# Nanobody substitutions against Marinomonas cytochrome b562

An aspartate flanked by glutamates marks the acidic side of this helical site on cytochrome b562 from an unclassified Marinomonas. Nearby leucines offer a nonpolar surface. The binder is a 115-residue nanobody (VHH).

Target sequence: MKRFFATCVCLISTTAFAQGSCEETNLYQYMEDLKTELKSFSFEVKKGDLAQAGTRIDLMKSLLSQSRDEEPFLFREKGLEGEELTLRQSQYQKGIDRLIGQFEKIESAIEKNDAAQVKALLSDVGKSRKKGHRAFNGDC

Starting nanobody: QVQLQESGGGLVQPGGSLRLSCAASGSISSIRYMGWYRQPPGKQREWVATISSSGRTNYADSVKGRFAISRDNAKNTVYLQMNDLKPEDTAVYYCNALERSSQSWGQGTQVTVSS

Computed backbone of the complex, before any changes:
């Protein structure tokens, strides 16, 4: 029995794919931290505290950069190999890079004290996260 | 309210090392991250490093491999070990605590890297 396969299998099928194996990945933890920090960021923006909200962006970009180096659990669950794995990993990394770019635009809007633009860009982040979750994260 | 107190700043030669400390007190159970920012002379404050309550670390590219952030949960203290210091590391270093909807800052400690 392989080390990561022992108890890391998800609960979707008849195997003991432990639901916790997806939750035990670094990628899962980075995305949970990102989700939590994004909620705090949004709250600070609603309060009009743009400069204070801005202090969270570098942490969020760092979480995304670390996420970029991880392999989505879905790829292992589907048994992707060879050229298909390489292609899907590249698509995943491009999705992460797009998110990082969106946070860089948010940084620029904060520097200009443009709260309306910050809120609009946050909506774009939300859409990108939903698309990325559907494409690469499954039910994890 | 969270109060933060930095210490450990000073004058050091290029290539030297320094360890900063930040002690947290008050309503500390709400802190999700503690970290360090710095403000170089004539520049805006910039992020250096952050550590989560579970010990996960994040670093700015400019300090990766030279600085190490750590925490002692029993003392509610976060440390910044700064190695291979360079003149461009000269700044006032601020401790920061990130909570769900608010943030706390220390008063800052001066680090000067000079011959």
């Amino acid at each position: 029995m392989k080390r990561f396969f022992a108890t890391c299998v998800c609960l979707i099928s008849t195997t003991a794919f432990a639901q916790g194996s997806c939750e035990e990945t670094n990628l899962y933890q980075y995305m949970e931290d990102l989700k939590t920090e994004l909620k705090s960021f949004s709250f600070e923006v609603k309060k009009g505290d743009l400069a204070q909200a801005g202090t969270r962006i570098d942490l969020m970009k760092s979480l995304l950069s670390q996420s970029r180096d991880e392999e989505p659990f879905l790829f292992r669950e589907k048994g992707l190999e060879g050229e298909e794995l390489t292609l899907r990993q590249s698509q995943y990394q491009k999705g992460i890079d797009r998110l990082i770019g969106q946070f860089e635009k948010i940084e620029s809007a904060i520097e200009k004290n443009d709260a309306a633009q910050v809120k609009a860009l946050l909506s774009d982040v939300g859409k990108s996260r939903k698309k990325g979750h559907r494409a690469f994260n499954g039910d994890c | 309210q969270v109060q933060l107190q930095e210490s450990g700043g000073g004058l050091v030669q290029p290539g030297g090392s320094l360890r900063l400390s930040c002690a947290a007190s008050g309503s500390i159970s709400s802190i999700r991250y503690m970290g360090w920012y710095r403000q170089p002379p004539g520049k805006q404050r910039e992020w250096v490093a952050t550590i989560s309550s579970s010990g996960r670390t994040n670093y700015a590219d400019s300090v990766k491999g030279r600085f190490a952030i750590s925490r002692d949960n029993a003392k509610n203290t976060v440390y910044l070990q700064m190695n291979d210091l360079k003149p461009e590391d000269t700044a006032v270093y601020y401790c920061n605590a990130l909570e769900r909807s608010s943030q706390s800052w220390g008063q800052g400690t001066q680090v000067t890297v000079s011959s």

All structures and shifts in binding described here come from computation, not experiment. Numbering runs sequentially along each chain and follows no antibody scheme.

That aspartate, target Asp33, initially takes a hydrogen bond from binder Tyr33 and forms a salt bridge with binder Arg56. Each mutant is compared with the parent sequence, meaning the best design up to that point.

## S101L

With S101L in CDR3, computed binding goes up. Serine and leucine both rest against target Phe43, and the larger, nonpolar leucine plausibly suits an aromatic neighbour better. The substitution is carried forward.

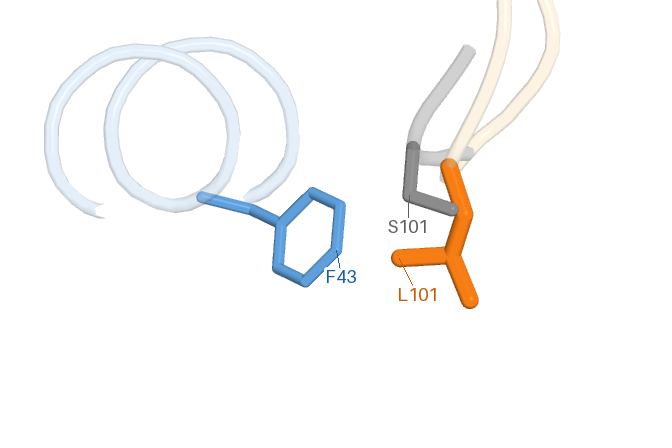
S101L beside target Phe43, with the old side chain in gray, the new one in orange and the target in blue. Each close-up shows one of several predicted models, with close polar atoms joined by dashes; the text counts only contacts that most of the models share.

## Q103E

Predicted affinity falls sharply with Q103E. The CDR3 glutamine hydrogen-bonds to target Glu44, Thr55 and the Gln52 backbone, whereas the mutant cannot be placed reliably. Glutamate cannot donate hydrogen bonds through its side chain and may be repelled by Glu44. The parent sequence stands.

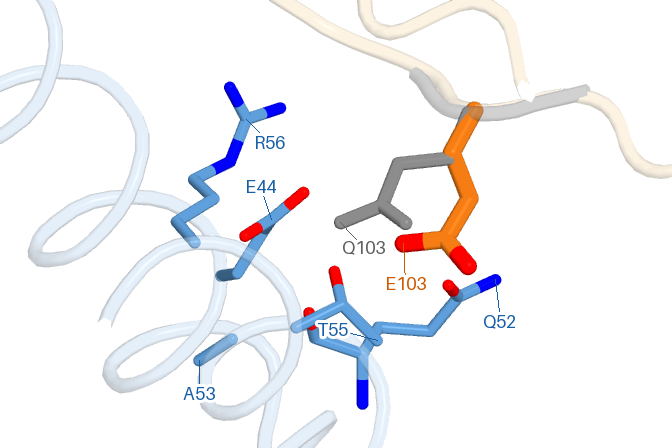
Q103E laid onto the earlier pose, near target Glu44, Gln52, Thr55 and Arg56.

## S52F/N58M/Q103E

The S52F/N58M/Q103E mutant ranks better and becomes the parent sequence. In CDR2, Ser52 has no lasting contact, but Phe52 lies against target Asp33 and Leu63. Binder Asn58 touches target Leu59 and hydrogen-bonds to Ser62 and Gln66; methionine instead nestles among target Tyr30, Ser62, Leu63 and Gln66.

The pose shifts, and binder Tyr33 moves its hydrogen bond from target Asp33 to Glu37. Binder Glu103 trades the glutamine's hydrogen bonds for a salt bridge with target Arg56, though it remains near Glu44. New nonpolar packing may make room for a glutamate that is harmful alone, but the individual contributions cannot be separated.

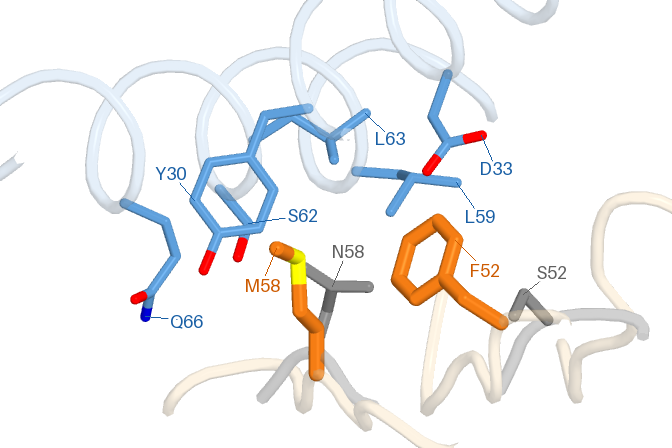
N58M and S52F among target Tyr30, Asp33, Leu59, Ser62, Leu63 and Gln66.

## R32Y/F52Y/E99I

Computed binding goes down steeply for R32Y/F52Y/E99I. In CDR1, Arg32 forms a salt bridge with target Asp33, hydrogen-bonds to Thr36 and touches Glu32. Tyrosine offers a hydrogen bond to Asp33 and packing against Thr36. Binder Tyr52 loses the phenylalanine's contact with target Leu63, and Ile99 gives up a faint one with Thr36. Any of these could contribute, and the mutant is dropped.

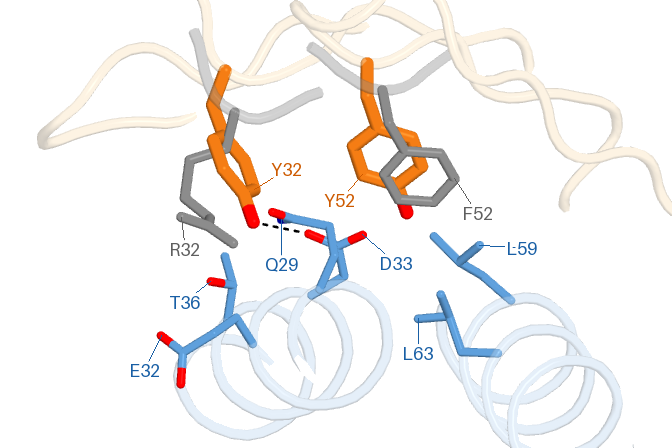
R32Y and F52Y with target Glu32, Asp33, Thr36 and Leu63.

## R32N

R32N is expected to reduce affinity. Asparagine only grazes target Thr36 and loses the arginine's contacts with Glu32 and Asp33, probably because it is too short. The parent sequence keeps Arg32.

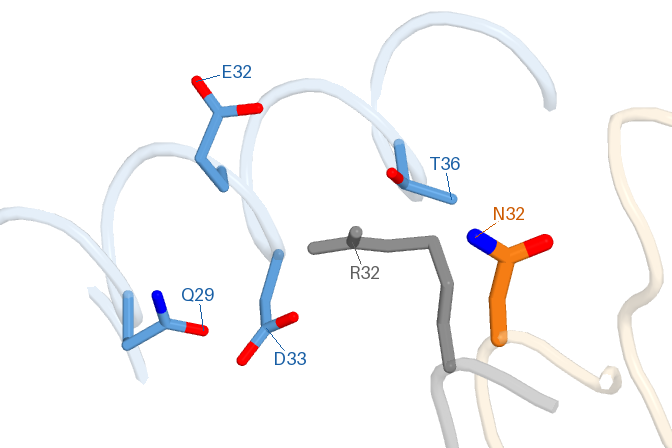
R32N opposite target Gln29, Glu32, Asp33 and Thr36.

## M58R

M58R ranks far worse. The methionine fits against target Tyr30, Ser62, Leu63 and Gln66, while the mutant has no dependable pose. A bulky charged group probably sits poorly on this partly nonpolar patch, and methionine stays.

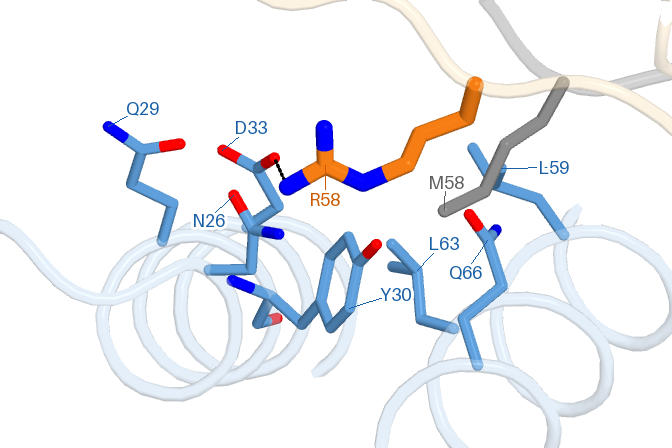
M58R near target Tyr30, Leu59, Leu63 and Gln66.

## R32N/F52S/L101M

Together, R32N/F52S/L101M cause a large fall in predicted affinity and are not kept. The binding geometry is uncertain, but the mutant removes two side chains that engage target Asp33, binder Arg32 and Phe52. Binder Leu101 has no stable contact to lose in this parent sequence.

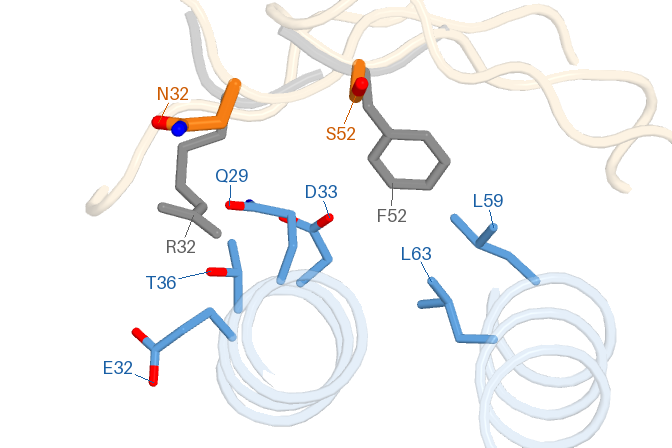
R32N and F52S superimposed on the earlier pose, with target Asp33, Thr36 and Leu63.

## R32Q

Computed binding goes down markedly with R32Q. Like asparagine, glutamine merely brushes target Thr36 and misses Asp33. Binder Tyr33 and Leu98 also lose their packing against Thr36. An amide seems unable to hold this stretch of helix, and arginine remains.

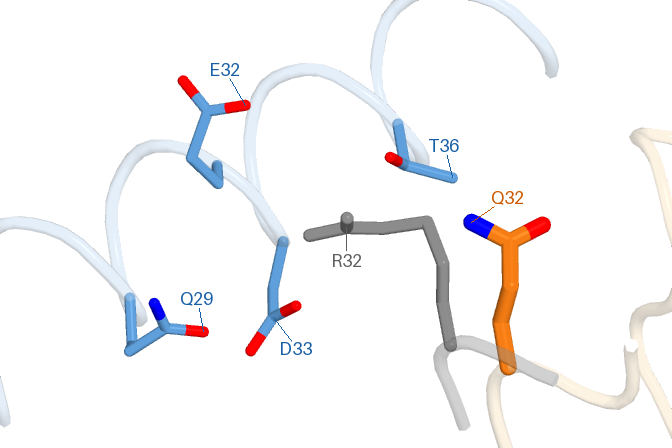
R32Q facing target Glu32, Asp33 and Thr36.

## Y33F

Y33F is expected to reduce affinity greatly. The CDR1 tyrosine lies against target Asp33 and Thr36 and hydrogen-bonds to both the side chain and backbone of Glu37. No trustworthy pose emerges for the mutant. Since only the hydroxyl is removed, its hydrogen bonding appears important.

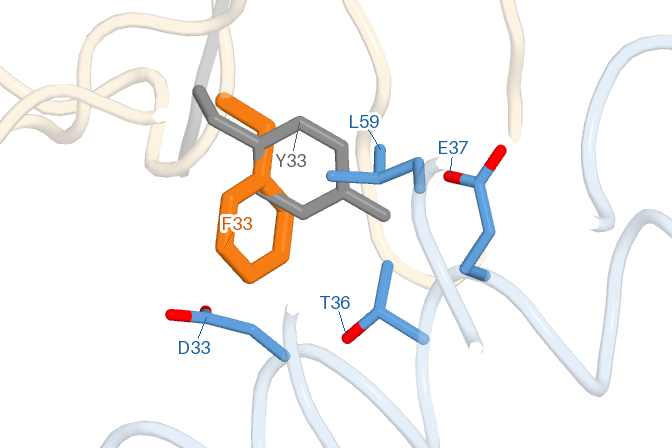
Y33F laid onto the earlier pose, beside target Asp33, Thr36, Glu37 and Leu59.

## Y33L

The Y33L mutant also ranks far worse. Its placement is unresolved, but leucine has neither the hydroxyl that engages target Glu37 nor the ring that covers Asp33 and Thr36.

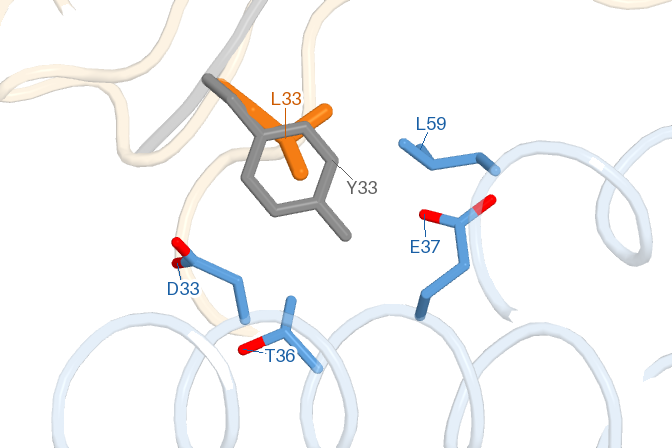
Y33L overlaid on the earlier pose, with target Asp33, Thr36 and Glu37.

## Y33S

Predicted affinity falls a long way with Y33S. Serine keeps a hydroxyl but scarcely reaches target Glu37. The position seems to need that group held out on a ring, and Tyr33 stays in the parent sequence.

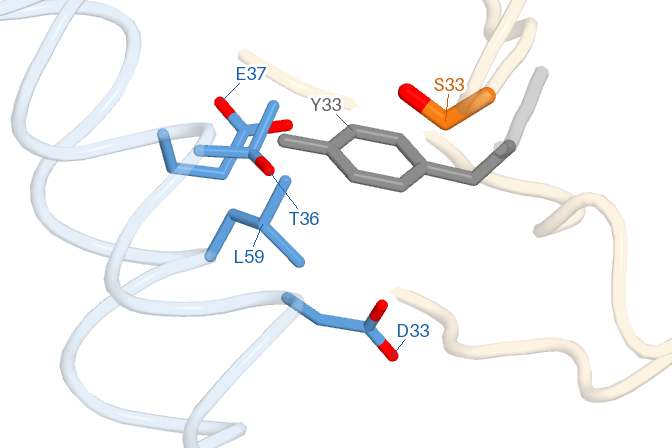
Y33S next to target Asp33, Thr36, Glu37 and Leu59.

## T50R/R56S/L101N

For T50R/R56S/L101N, computed binding goes down heavily, and the set is discarded. In the parent sequence, Thr50 skims target Leu59, Arg56 hydrogen-bonds to target Asn26 and Tyr30, and Leu101 has no consistent partner. Adding charge near Leu59 or losing those hydrogen bonds could be costly, though there is no reliable mutant structure to check.

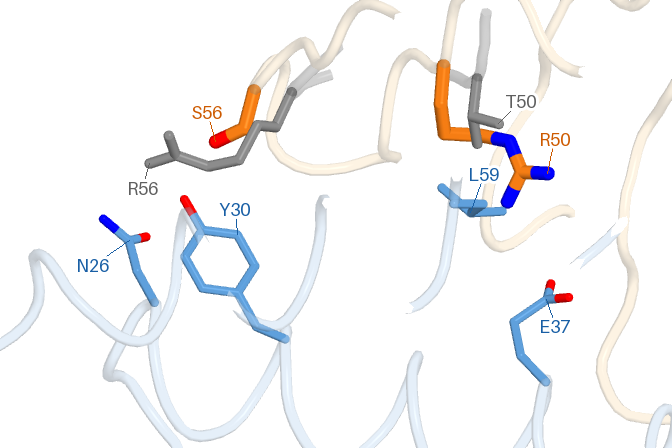
R56S and T50R with target Asn26, Tyr30, Glu37 and Leu59.

## R32Y/L98Y/E103D

Predicted affinity rises with R32Y/L98Y/E103D, which becomes the parent sequence. In CDR3, Leu98 touches only target Thr36. Tyr98 spreads across target Thr36, Ser40 and Arg56, hydrogen-bonding to Ser40 and the Thr36 backbone. The shorter binder Asp103 keeps the salt bridge with target Arg56, gains a hydrogen bond to Gln52 and no longer sits close to Glu44.

Binder Tyr32 replaces the salt bridge to target Asp33 with a hydrogen bond and still covers Thr36. Broader packing and less charge repulsion may explain the gain, but no substitution is isolated, and R32Y also appears in an earlier mutant that ranks far worse.

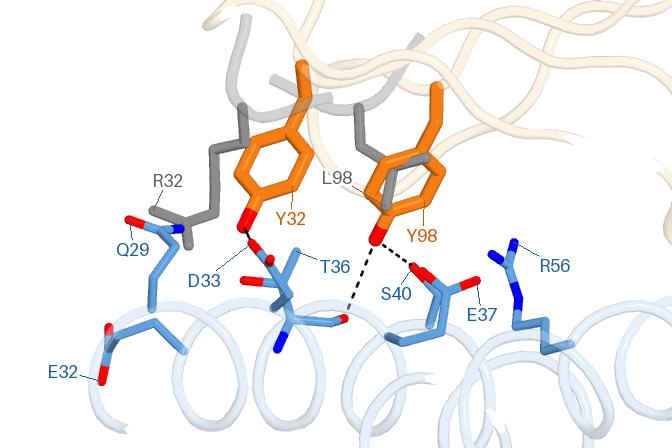
R32Y and L98Y along target Asp33, Thr36, Glu37, Ser40 and Arg56.

## Y32D/R56V/Y98S

Y32D/R56V/Y98S ranks much worse and is set aside. Binder Asp32 loses the hydrogen bond to target Asp33 and brings negative charge toward an acidic surface. Binder Val56 still touches target Tyr30 but cannot form the arginine's salt bridge with Asp33. Binder Ser98 keeps none of the tyrosine's contacts. These losses probably compound one another.

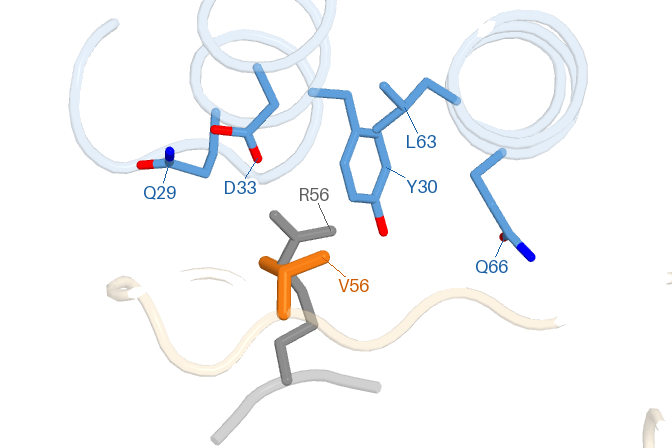
R56V near target Gln29, Tyr30 and Asp33.

## Y32F/Y98F/S102K

The combination Y32F/Y98F/S102K is expected to reduce affinity. Both rings still meet target Thr36, but their hydrogen bonds to Asp33, Ser40 and the Thr36 backbone disappear, as does packing against target Arg56. Binder Lys102 loses the serine's marginal contact with Ser40. The missing hydroxyls are a likely cause, although the lysine may contribute. The parent sequence is unchanged.

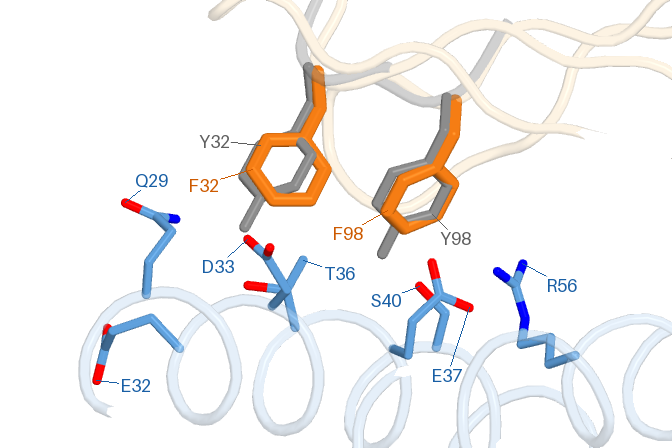
Y98F and Y32F with target Asp33, Thr36, Ser40 and Arg56.

## F52L/S102Y/D103E

Computed binding goes down sharply with F52L/S102Y/D103E. In the parent sequence, Phe52 leans on target Asp33, Ser102 grazes target Ser40, and Asp103 engages target Gln52 and Arg56. The mutant has no convincing pose, so contacts cannot explain the drop.

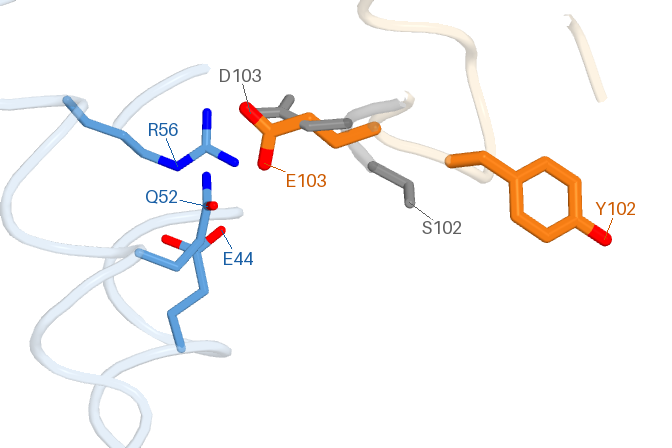
D103E and S102Y laid onto the earlier pose, near target Glu44, Gln52 and Arg56.

## R32Y/S52F/N58M/L98Y/S101L/Q103D: the accumulated substitutions

The best design is the parent sequence produced by R32Y/L98Y/E103D. It ranks far better than the starting nanobody, and its interface is predicted with confidence.

Final nanobody: QVQLQESGGGLVQPGGSLRLSCAASGSISSIYYMGWYRQPPGKQREWVATIFSSGRTMYADSVKGRFAISRDNAKNTVYLQMNDLKPEDTAVYYCNAYERLSDSWGQGTQVTVSS

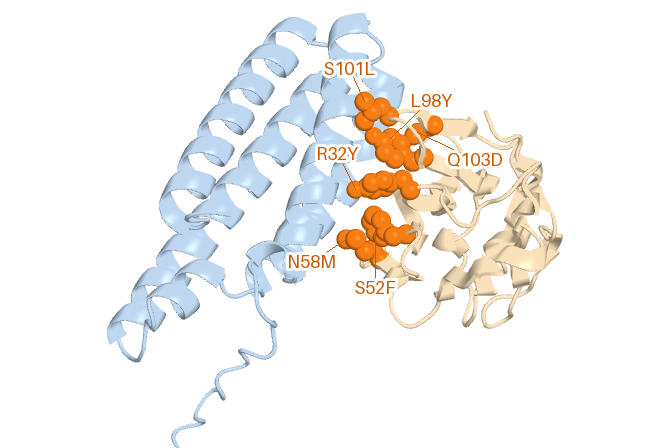
The whole final complex, with the target pale blue, the binder pale orange and side chains that differ from the start as orange spheres.

## What this target wants from a binder

Along the target helix bearing Asp33, Thr36, Glu37 and Ser40, the predictions favor side chains that both pack and hydrogen-bond, namely tyrosines at binder positions 32, 33 and 98. The evidence is most direct for Tyr33. Arginine also serves at position 32.

In CDR2, they favor Phe52 and Arg56 around target Asp33, with Met58 against target Leu59 and Leu63. In CDR3, they favor Leu101, which ends up beside target Lys39, and Asp103 paired with target Arg56. Binder framework residues Tyr37, Trp47 and Trp105 complete the interface. Several of these preferences rest only on combined substitutions.

The predictions argue against replacing binder Tyr33, putting an amide at position 32 or placing arginine at 58. Stripping contacts from target Asp33 is also disfavored. An acid at binder position 103 depends on context: glutamate alone greatly lowers predicted affinity, and acids appear in improved designs only alongside the CDR2 substitutions.